Reshaping a minibinder against an archaeal exosome protein

The starting design is a minibinder of 64 residues, with four helices, that sits against helices and loops of an exosome protein from unclassified Candidatus Hadarchaeia. The target sequence may be just one domain of that protein.

Target sequence: MKTEKFPFRSAIISTLVHATEDERKVLRSLQTLCPGEIKVRRQVLKGHYGNPITSLSFSIKQRGLLRELWSGIAEKLKKEDMERLSSIAPERIDEDCRFYLRFDKQMAYAGLLSLAESGDVVHVRFKVSAFPSKREVALKLVKEFIEETLKNMEKKREHA

Starting design: MSEEEAEEQLRKHLGALGFNAEKIIEELKRMSPEEKERYKERIRREAKDPYDKEYVEFAEEFLA

The predicted pose of the binder on its target:
Amino acid sequence: MKTEKFPFRSAIISTLVHATEDERKVLRSLQTLCPGEIKVRRQVLKGHYGNPITSLSFSIKQRGLLRELWSGIAEKLKKEDMERLSSIAPERIDEDCRFYLRFDKQMAYAGLLSLAESGDVVHVRFKVSAFPSKREVALKLVKEFIEETLKNMEKKREHA
Amino acid sequence: MSEEEAEEQLRKHLGALGFNAEKIIEELKRMSPEEKERYKERIRREAKDPYDKEYVEFAEEFLA
């Protein structure tokens, strides 16, 4: 079996537009994560207490675009947050081998990424190519890949 | 334009758009000169519509 160095098979990226927000600005926050030209899906949802909420999302299945998504995250994420990714990964991988990241929606408007715990965020959900399809296998793959990404980033900064 | 005037202009732009400007302003201030140039080039390249370009103009003035 060909060794898989890139662990992600697909991704869904999404965010919410609250009734008081300018949808165009929130779209920019989402598009900070968007590699290339991908159609954004718009869906109006029932909000809490009757206020409408709009969901903006896109999905990626093409390997080249998935690599661009990850490279973009690594480029735009604060150094400290990138260094912490491996430590938070155990809490962000579920039993279906999905890996979850959350980014501050306001920072994303400026084309910058900052990890967030909850609240008003842009969500990224990766599906991990784990074989066998077990959480523990997915976790190992993701942690190894994050560490490899960090090493590559450190080498580039030292030569910059 | 002074650095203080450019910062206030960016802050007003971000506030008028309904965002909390402080996180963005502080992150931009932490950038080294090299990081600022890379950031400016990237947001210019990635700007797609008039709202994107408006932000780029304010950010470039602030980071000048």

The binder's Leu14, Leu17 and Phe19 gather around the target's Tyr109, while its Ile24 rests on the target's Met107 and Ala110. Around this largely hydrophobic patch, binder residues Lys23, Arg42, Glu46 and Asp52 form salt bridges with target residues Asp104, Glu75, Lys76 and Arg28, respectively.

Every structure and change in binding described here is predicted, not measured. Each trial makes one or two replacements in the running best, initially the starting design, and is compared with it.

The first trial, Met31Ala in a binder loop, has a strongly negative predicted effect. Methionine only grazes the target's Leu112, yet with alanine the binder cannot be placed reliably. So light a contact does not explain the result, though the longer side chain may support the binder's own fold. Met31 stays.

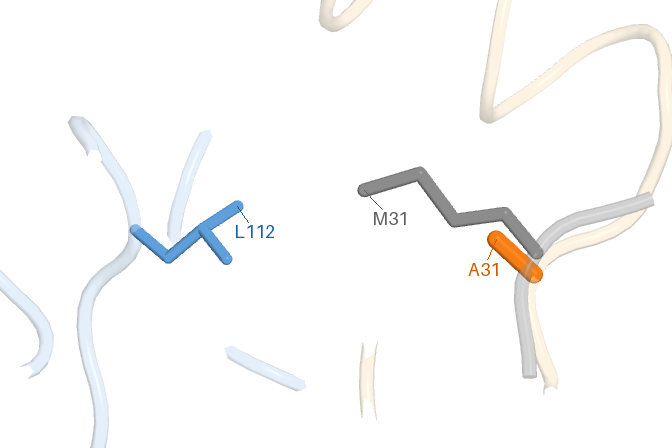
Met31Ala near target Leu112, with the variant overlaid on the earlier pose, the old side chain in gray, the new in orange and the target residue in blue. Only one of the repeated predictions is pictured each time, with dashes for its possible hydrogen bonds; the text counts only contacts that most of the models share.

For two loop replacements, Asn20Leu and Asp52Leu, the predicted effect is negative. Position 20 loses its backbone hydrogen bond to the target's Gln106. Leu52 still lies against the target's Arg28 but, being uncharged, cannot keep the salt bridge. Either loss could matter, and the pair is dropped.

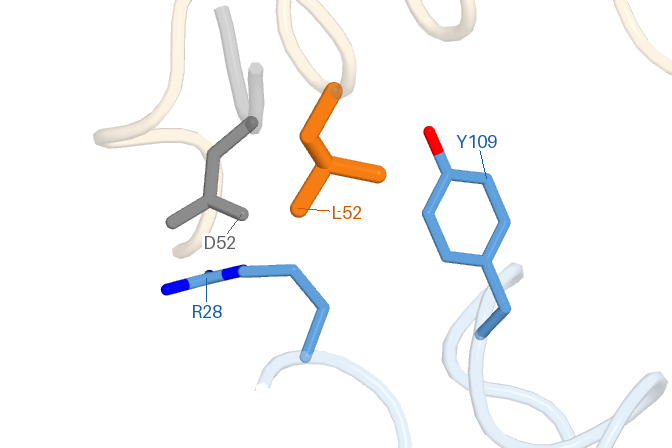
Asp52Leu beside target Arg28 and Tyr109.

Asp49Tyr, also in a loop, has a positive predicted effect and enters the running best. Aspartate has no lasting partner, whereas tyrosine hydrogen bonds to the target's Gln31. This new attachment appears to outweigh a lost contact between binder Phe19 and target Lys25.

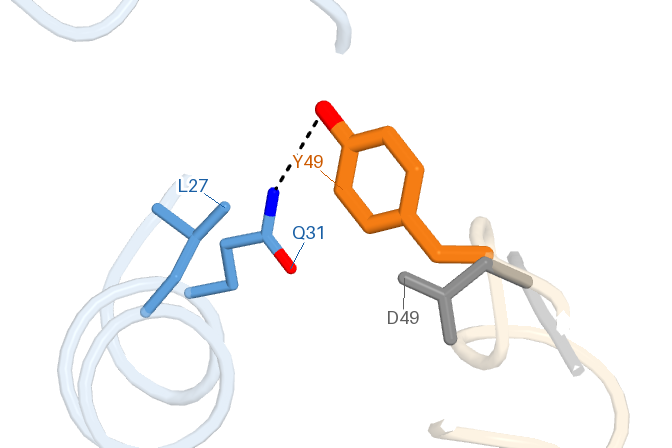
Asp49Tyr with target Leu27 and Gln31.

Next comes Phe19Met, in the loop after helix 1, and the predicted effect is positive. Methionine keeps the ring's contacts with the target's Gln106 and Tyr109 and also reaches Lys25, perhaps because it is more flexible. It is carried forward.

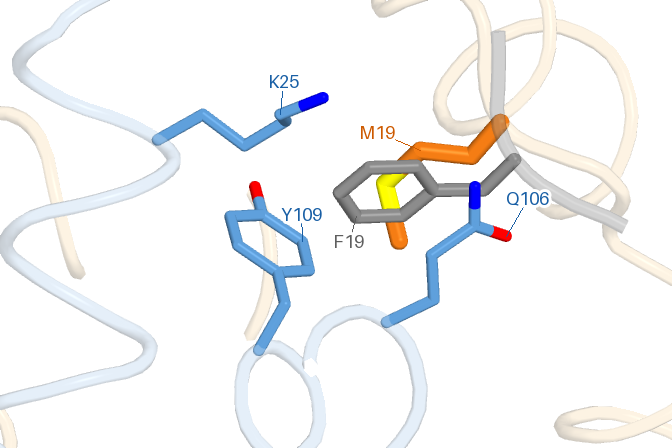
Phe19Met among target Lys25, Gln106 and Tyr109.

At the same position, Met19Leu is about neutral in its predicted effect, so methionine stays. Leucine touches the target's Gln106 and Tyr109 but misses Lys25, and the binder's His13 and Leu14 lose their contacts with Tyr109. The contacts do not explain why these losses cost so little.

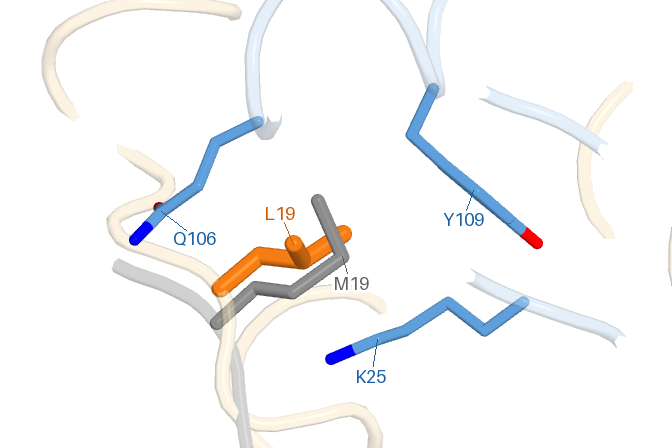
Met19Leu among target Lys25, Gln106 and Tyr109.

Combining Leu14Asp in helix 1 with Arg42His in helix 3 gives a negative predicted effect. Aspartate gives up leucine's contact with the target's Tyr109. Arginine lies along the target's Lys76, despite their like charges, and hydrogen bonds to the backbone of Gly111, while the shorter histidine only brushes Gly111 and Arg28. The binder also shifts, and its Lys23 loses the salt bridge to target Asp104. Neither replacement is kept.

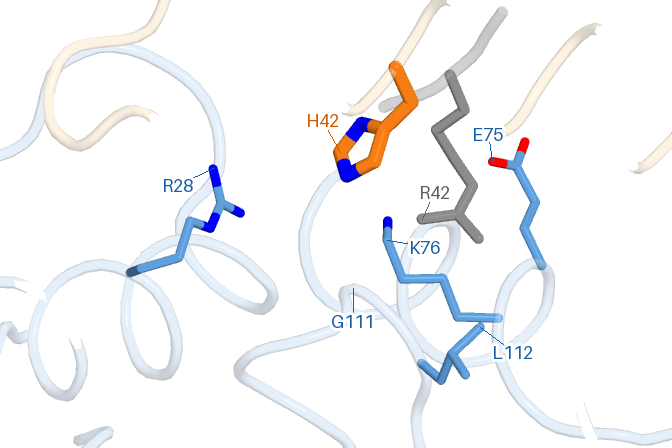
Arg42His with target Arg28, Glu75, Lys76, Gly111 and Leu112.

The predicted effect of Ile24Arg, in helix 2, is strongly negative. Isoleucine fits against the target's Met107 and Ala110, but arginine finds no stable contact and the binder adopts a different pose. A long, charged side chain probably cannot be accommodated on this nonpolar surface, and Ile24 remains.

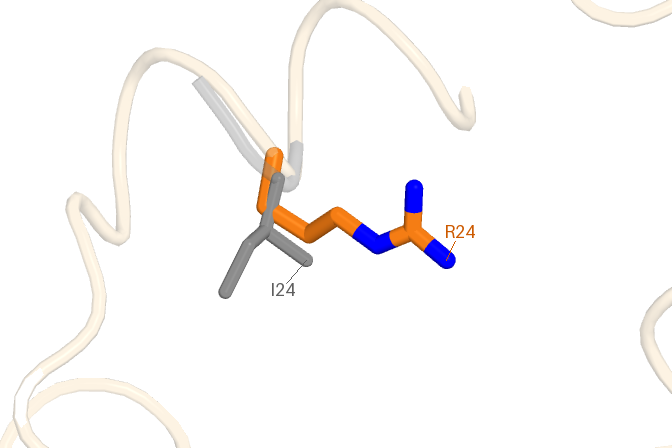
Ile24Arg, with the old binder overlaid on the new pose and no target residue near enough to draw.

Tyr51Trp in a loop and Glu57Lys in helix 4 together have a positive predicted effect, and both join the running best. Tryptophan keeps tyrosine's contact with the target's Arg24 and adds a hydrogen bond to its backbone. Position 57 has no lasting target contact before or after. That makes tryptophan the likelier contributor, although the trial does not separate them.

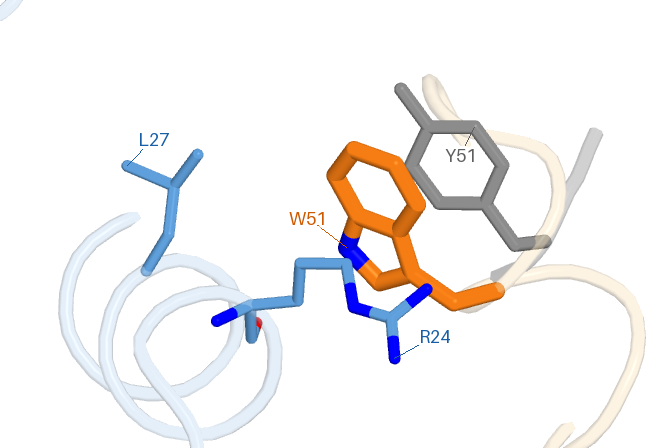
Tyr51Trp beside target Arg24 and Leu27.

Restoring the original loop residue with Met19Phe has a negative predicted effect, so it is set aside. The ring touches the target's Gln106 and Tyr109 but loses Lys25, consistent with the earlier comparison of these side chains. A new contact between binder Lys23 and target Met107 apparently does not compensate.

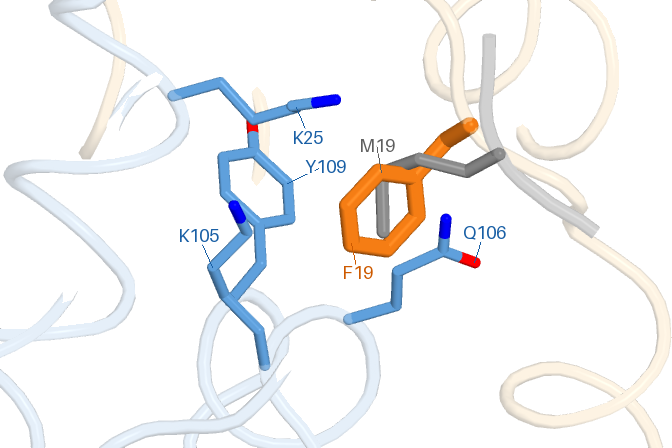
Met19Phe with target Lys25, Lys105, Gln106 and Tyr109.

Where helix 1 meets its loop, Leu17Tyr and Gly18Leu produce a strongly negative predicted effect. Leu17 spans the target's Lys25 and Tyr109, whereas tyrosine meets Lys25 and Asp22. Leu18 lies against the target's Gln106 and Tyr109, where glycine only skims Gln106. The added bulk may disturb the fit, or the turn may need glycine's flexibility. Both are discarded.

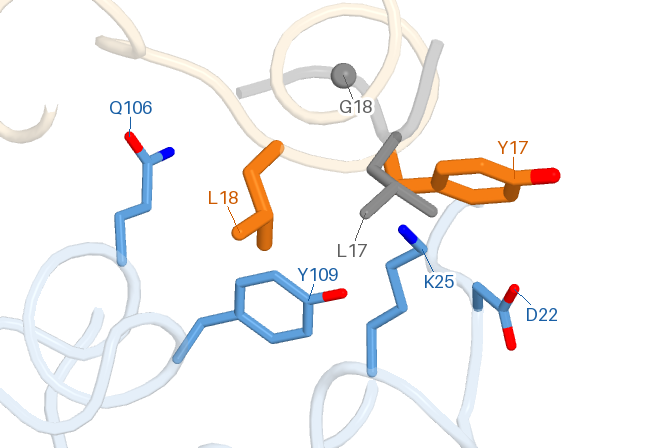
Leu17Tyr and Gly18Leu near target Asp22, Lys25, Gln106 and Tyr109.

With Leu17Met in helix 1 and Tyr55Phe in helix 4, the predicted effect is negative, leaving the running best unchanged. Methionine retains the target's Lys25 and Tyr109 and adds a backbone hydrogen bond to Lys25. Phenylalanine, which lacks tyrosine's hydroxyl, retains the target's Tyr109 and Ala110 and adds Arg28. These contacts do not account for the decline.

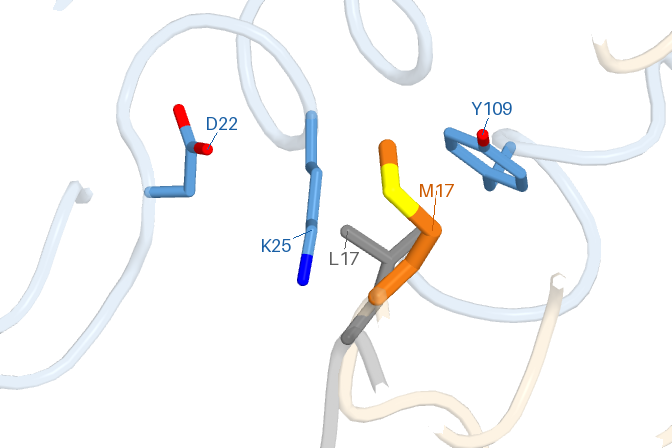
Leu17Met beside target Asp22, Lys25 and Tyr109.

Leu17Ile on its own has a negative predicted effect and is not kept. Both isomers touch the target's Lys25 and Tyr109, so the partners offer no explanation. Isoleucine branches closer to the backbone, which may suit this helix or the local fit less well.

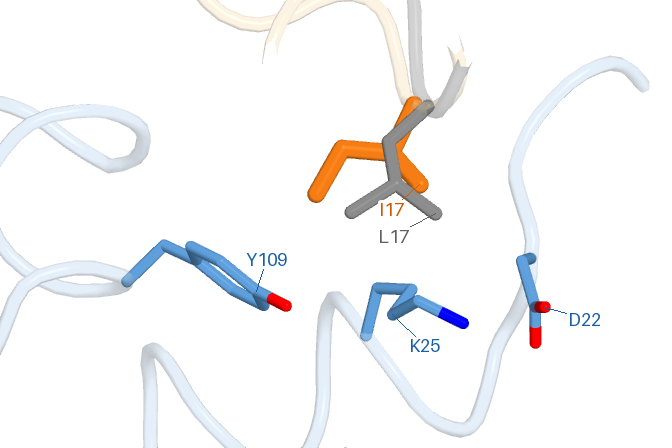
Leu17Ile beside target Asp22, Lys25 and Tyr109.

Pairing Leu14Trp with Leu17Ser in helix 1 has a strongly negative predicted effect. Tryptophan maintains contact with the target's Tyr109, but the small, polar serine lets go of both Tyr109 and Lys25. The binder's Met19 and Asn20 also lose contacts with target Gln106. Removing nonpolar surface at position 17 is a plausible cause, though tryptophan may contribute. Both leucines stay.

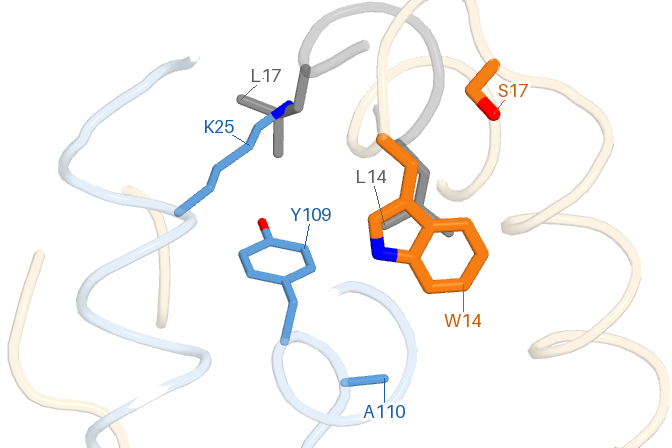
Leu17Ser and Leu14Trp near target Lys25, Tyr109 and Ala110, with the old binder overlaid on the new pose.

Met19Phe returns alongside another loop replacement, Glu46Pro, and the predicted effect is positive. Both are carried forward. Phenylalanine again misses the target's Lys25, and proline gives up the salt bridge to Lys76. Elsewhere, binder Tyr39 gains contact with target Ala110 and binder Tyr49 gains a backbone hydrogen bond to target Arg28, while the binder's His13, Leu14 and Trp51 lose contacts. Since Met19Phe alone is unfavorable in the same design, proline makes the difference, possibly by stiffening its loop in a useful shape.

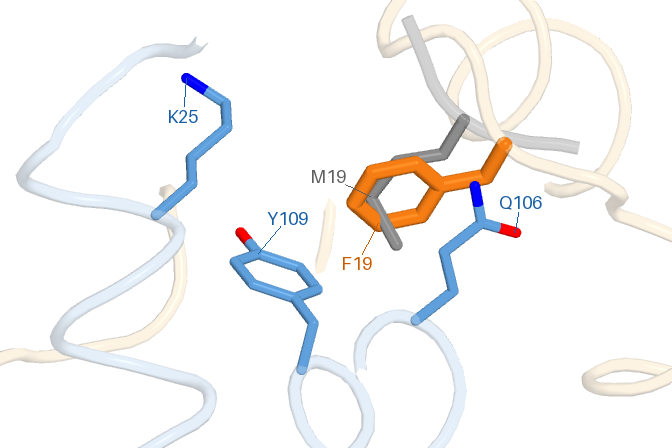
Met19Phe among target Lys25, Gln106 and Tyr109.

A strongly negative predicted effect follows from Phe19Asn in the loop and Glu27Thr in helix 2. The polar asparagine loses the target's Gln106 and Tyr109, which phenylalanine, methionine and leucine all reach. Threonine keeps the target's Met107 and Leu112 but falls short of Lys78, and binder Arg30 loses a salt bridge to target Glu80. Either replacement could be responsible, and both are dropped.

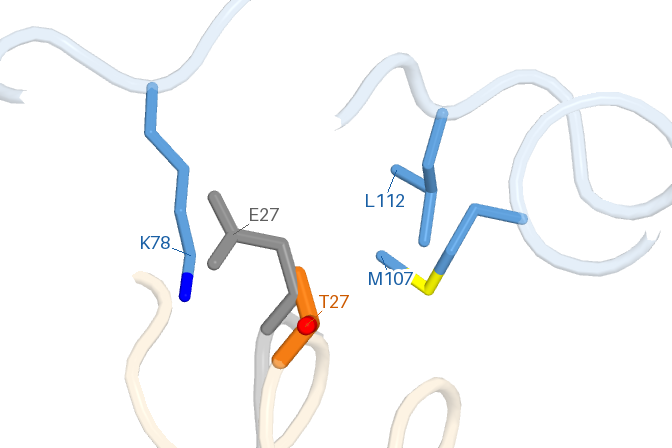
Glu27Thr with target Lys78, Met107 and Leu112.

For Arg30Lys in helix 2 with Lys48His in a loop, the predicted effect is strongly negative. Lys30 preserves the charge but not arginine's salt bridge to the target's Glu80. Position 48 moves from glancing contact with the target's Gln31 to resting on Gly36, and the binder's Tyr49, Trp51 and Asp52 all lose contacts. The cost cannot be assigned to one site, and neither change stays.

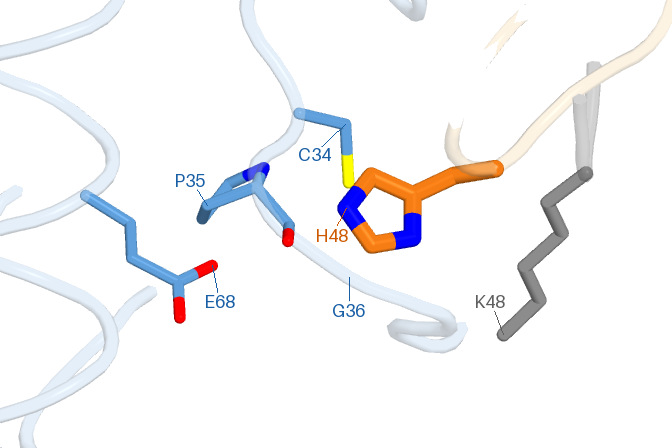
Lys48His near target Cys34, Pro35, Gly36 and Glu68, with the old binder overlaid on the new pose.

Tyr49Asp in the loop and Glu54Leu in helix 4 have a strongly negative predicted effect and are rejected. Tyrosine lies against the target's Leu27 and Gln31, with backbone hydrogen bonds to Arg28 and Gln31. Aspartate trades all this for a salt bridge to the target's Lys25, and binder Trp51 loses its hold on target Arg28, Tyr109 and Ala110. Position 54 has no stable partner either way, so the rearranged loop seems the likelier cause.

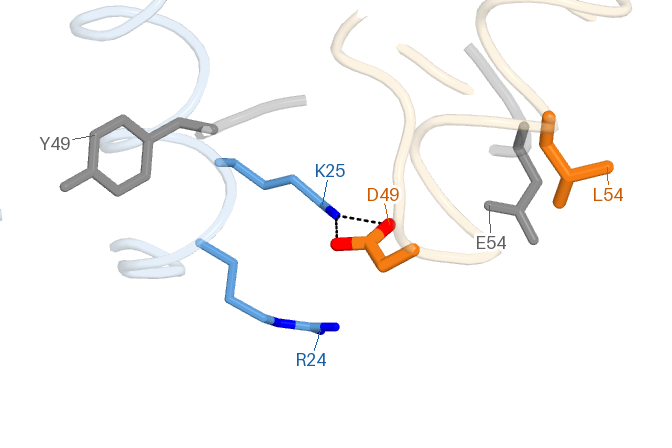
Tyr49Asp and Glu54Leu with target Arg24 and Lys25, the old binder overlaid on the new pose.

Two loops change with Gly18Leu and Pro50Leu, and the predicted effect is strongly negative. The original residues only graze the target's Gln106 and Arg28, respectively, yet the variant has no dependable placement. Glycine permits unusual backbone angles and proline restricts them, so either may be shaping its loop. Both are retained.

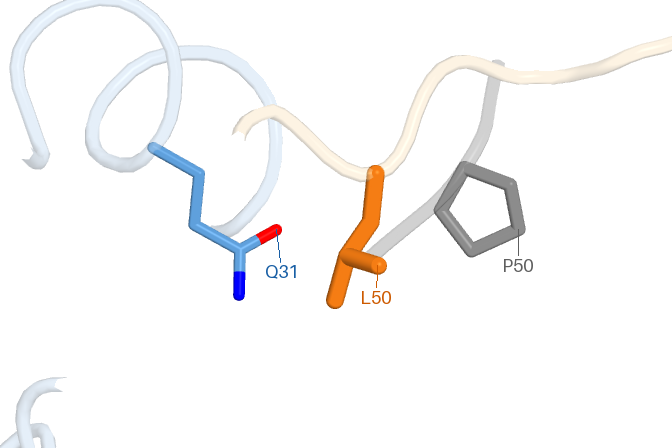
Pro50Leu near target Gln31.

Glu27Arg in helix 2, together with the reversion Lys57Glu in helix 4, has a positive predicted effect and gives a new running best. Arginine keeps glutamate's contacts with the target's Lys78, Met107 and Leu112 and adds hydrogen bonds to the backbone of Lys76 and Leu113. Its long stem and hydrogen-donating tip seem suited to this mixed surface. Binder Met31 also settles on target Leu112, and binder Arg42 and Asp52 gain salt bridges to target Glu75 and Lys25. Position 57 still has no lasting contact, which points to arginine without isolating it.

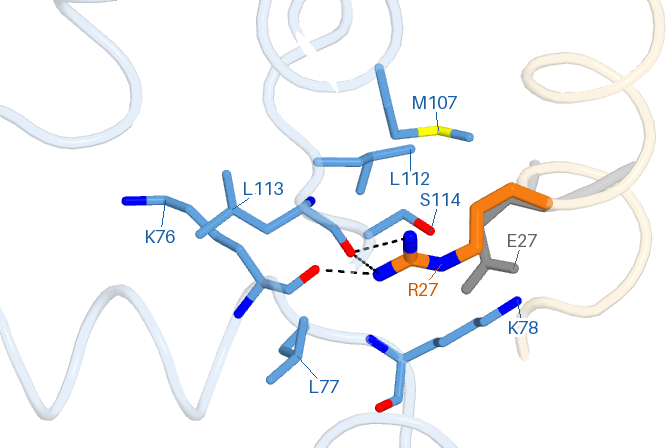
Glu27Arg with target Lys76, Lys78, Met107, Leu112, Leu113 and their neighbors.

This is the best design overall, with a confidently modelled interface and far better predicted binding than the start. Its net replacements are Glu27Arg, Glu46Pro, Asp49Tyr and Tyr51Trp.

Final design: MSEEEAEEQLRKHLGALGFNAEKIIERLKRMSPEEKERYKERIRRPAKYPWDKEYVEFAEEFLA

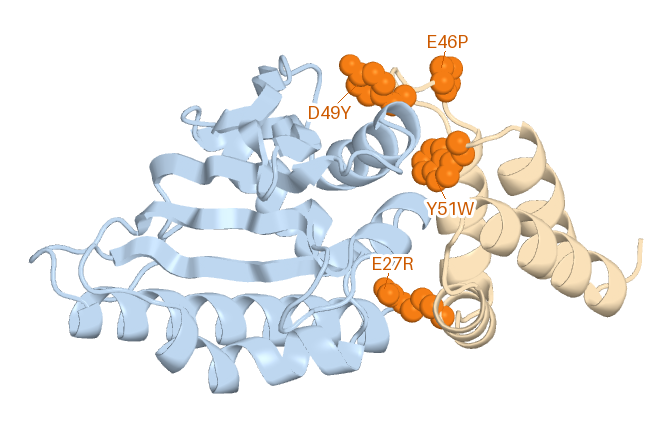
The final complex, with the target in pale blue, the binder in pale orange and side chains that differ from the start as orange spheres.

Against this target, the predictions favor hydrophobic cover over its Met107, Tyr109, Ala110 and Leu112. On the binder, that means leucine at 17, a sizeable nonpolar residue at 19, isoleucine at 24 and methionine at 31, joined by tyrosines at 39 and 55. They also favor an aromatic loop following Pro46, with binder Tyr49 against target Leu27 and Gln31, and binder Trp51 against target Arg28, Tyr109 and Ala110.

Around that center, the favored design uses arginines at 27 and 42 to hydrogen bond to the target's backbone, while its Lys23, Arg30, Arg42 and Asp52 pair with the target's Asp104, Glu80, Glu75 and Lys25. The predictions argue against arginine at 24, alanine at 31 and even isoleucine at 17. With less certainty, because the evidence comes from paired replacements, they also discourage small polar residues at 17 or 19, shorter side chains at 30 or 42, and leucine in place of Gly18 or Pro50.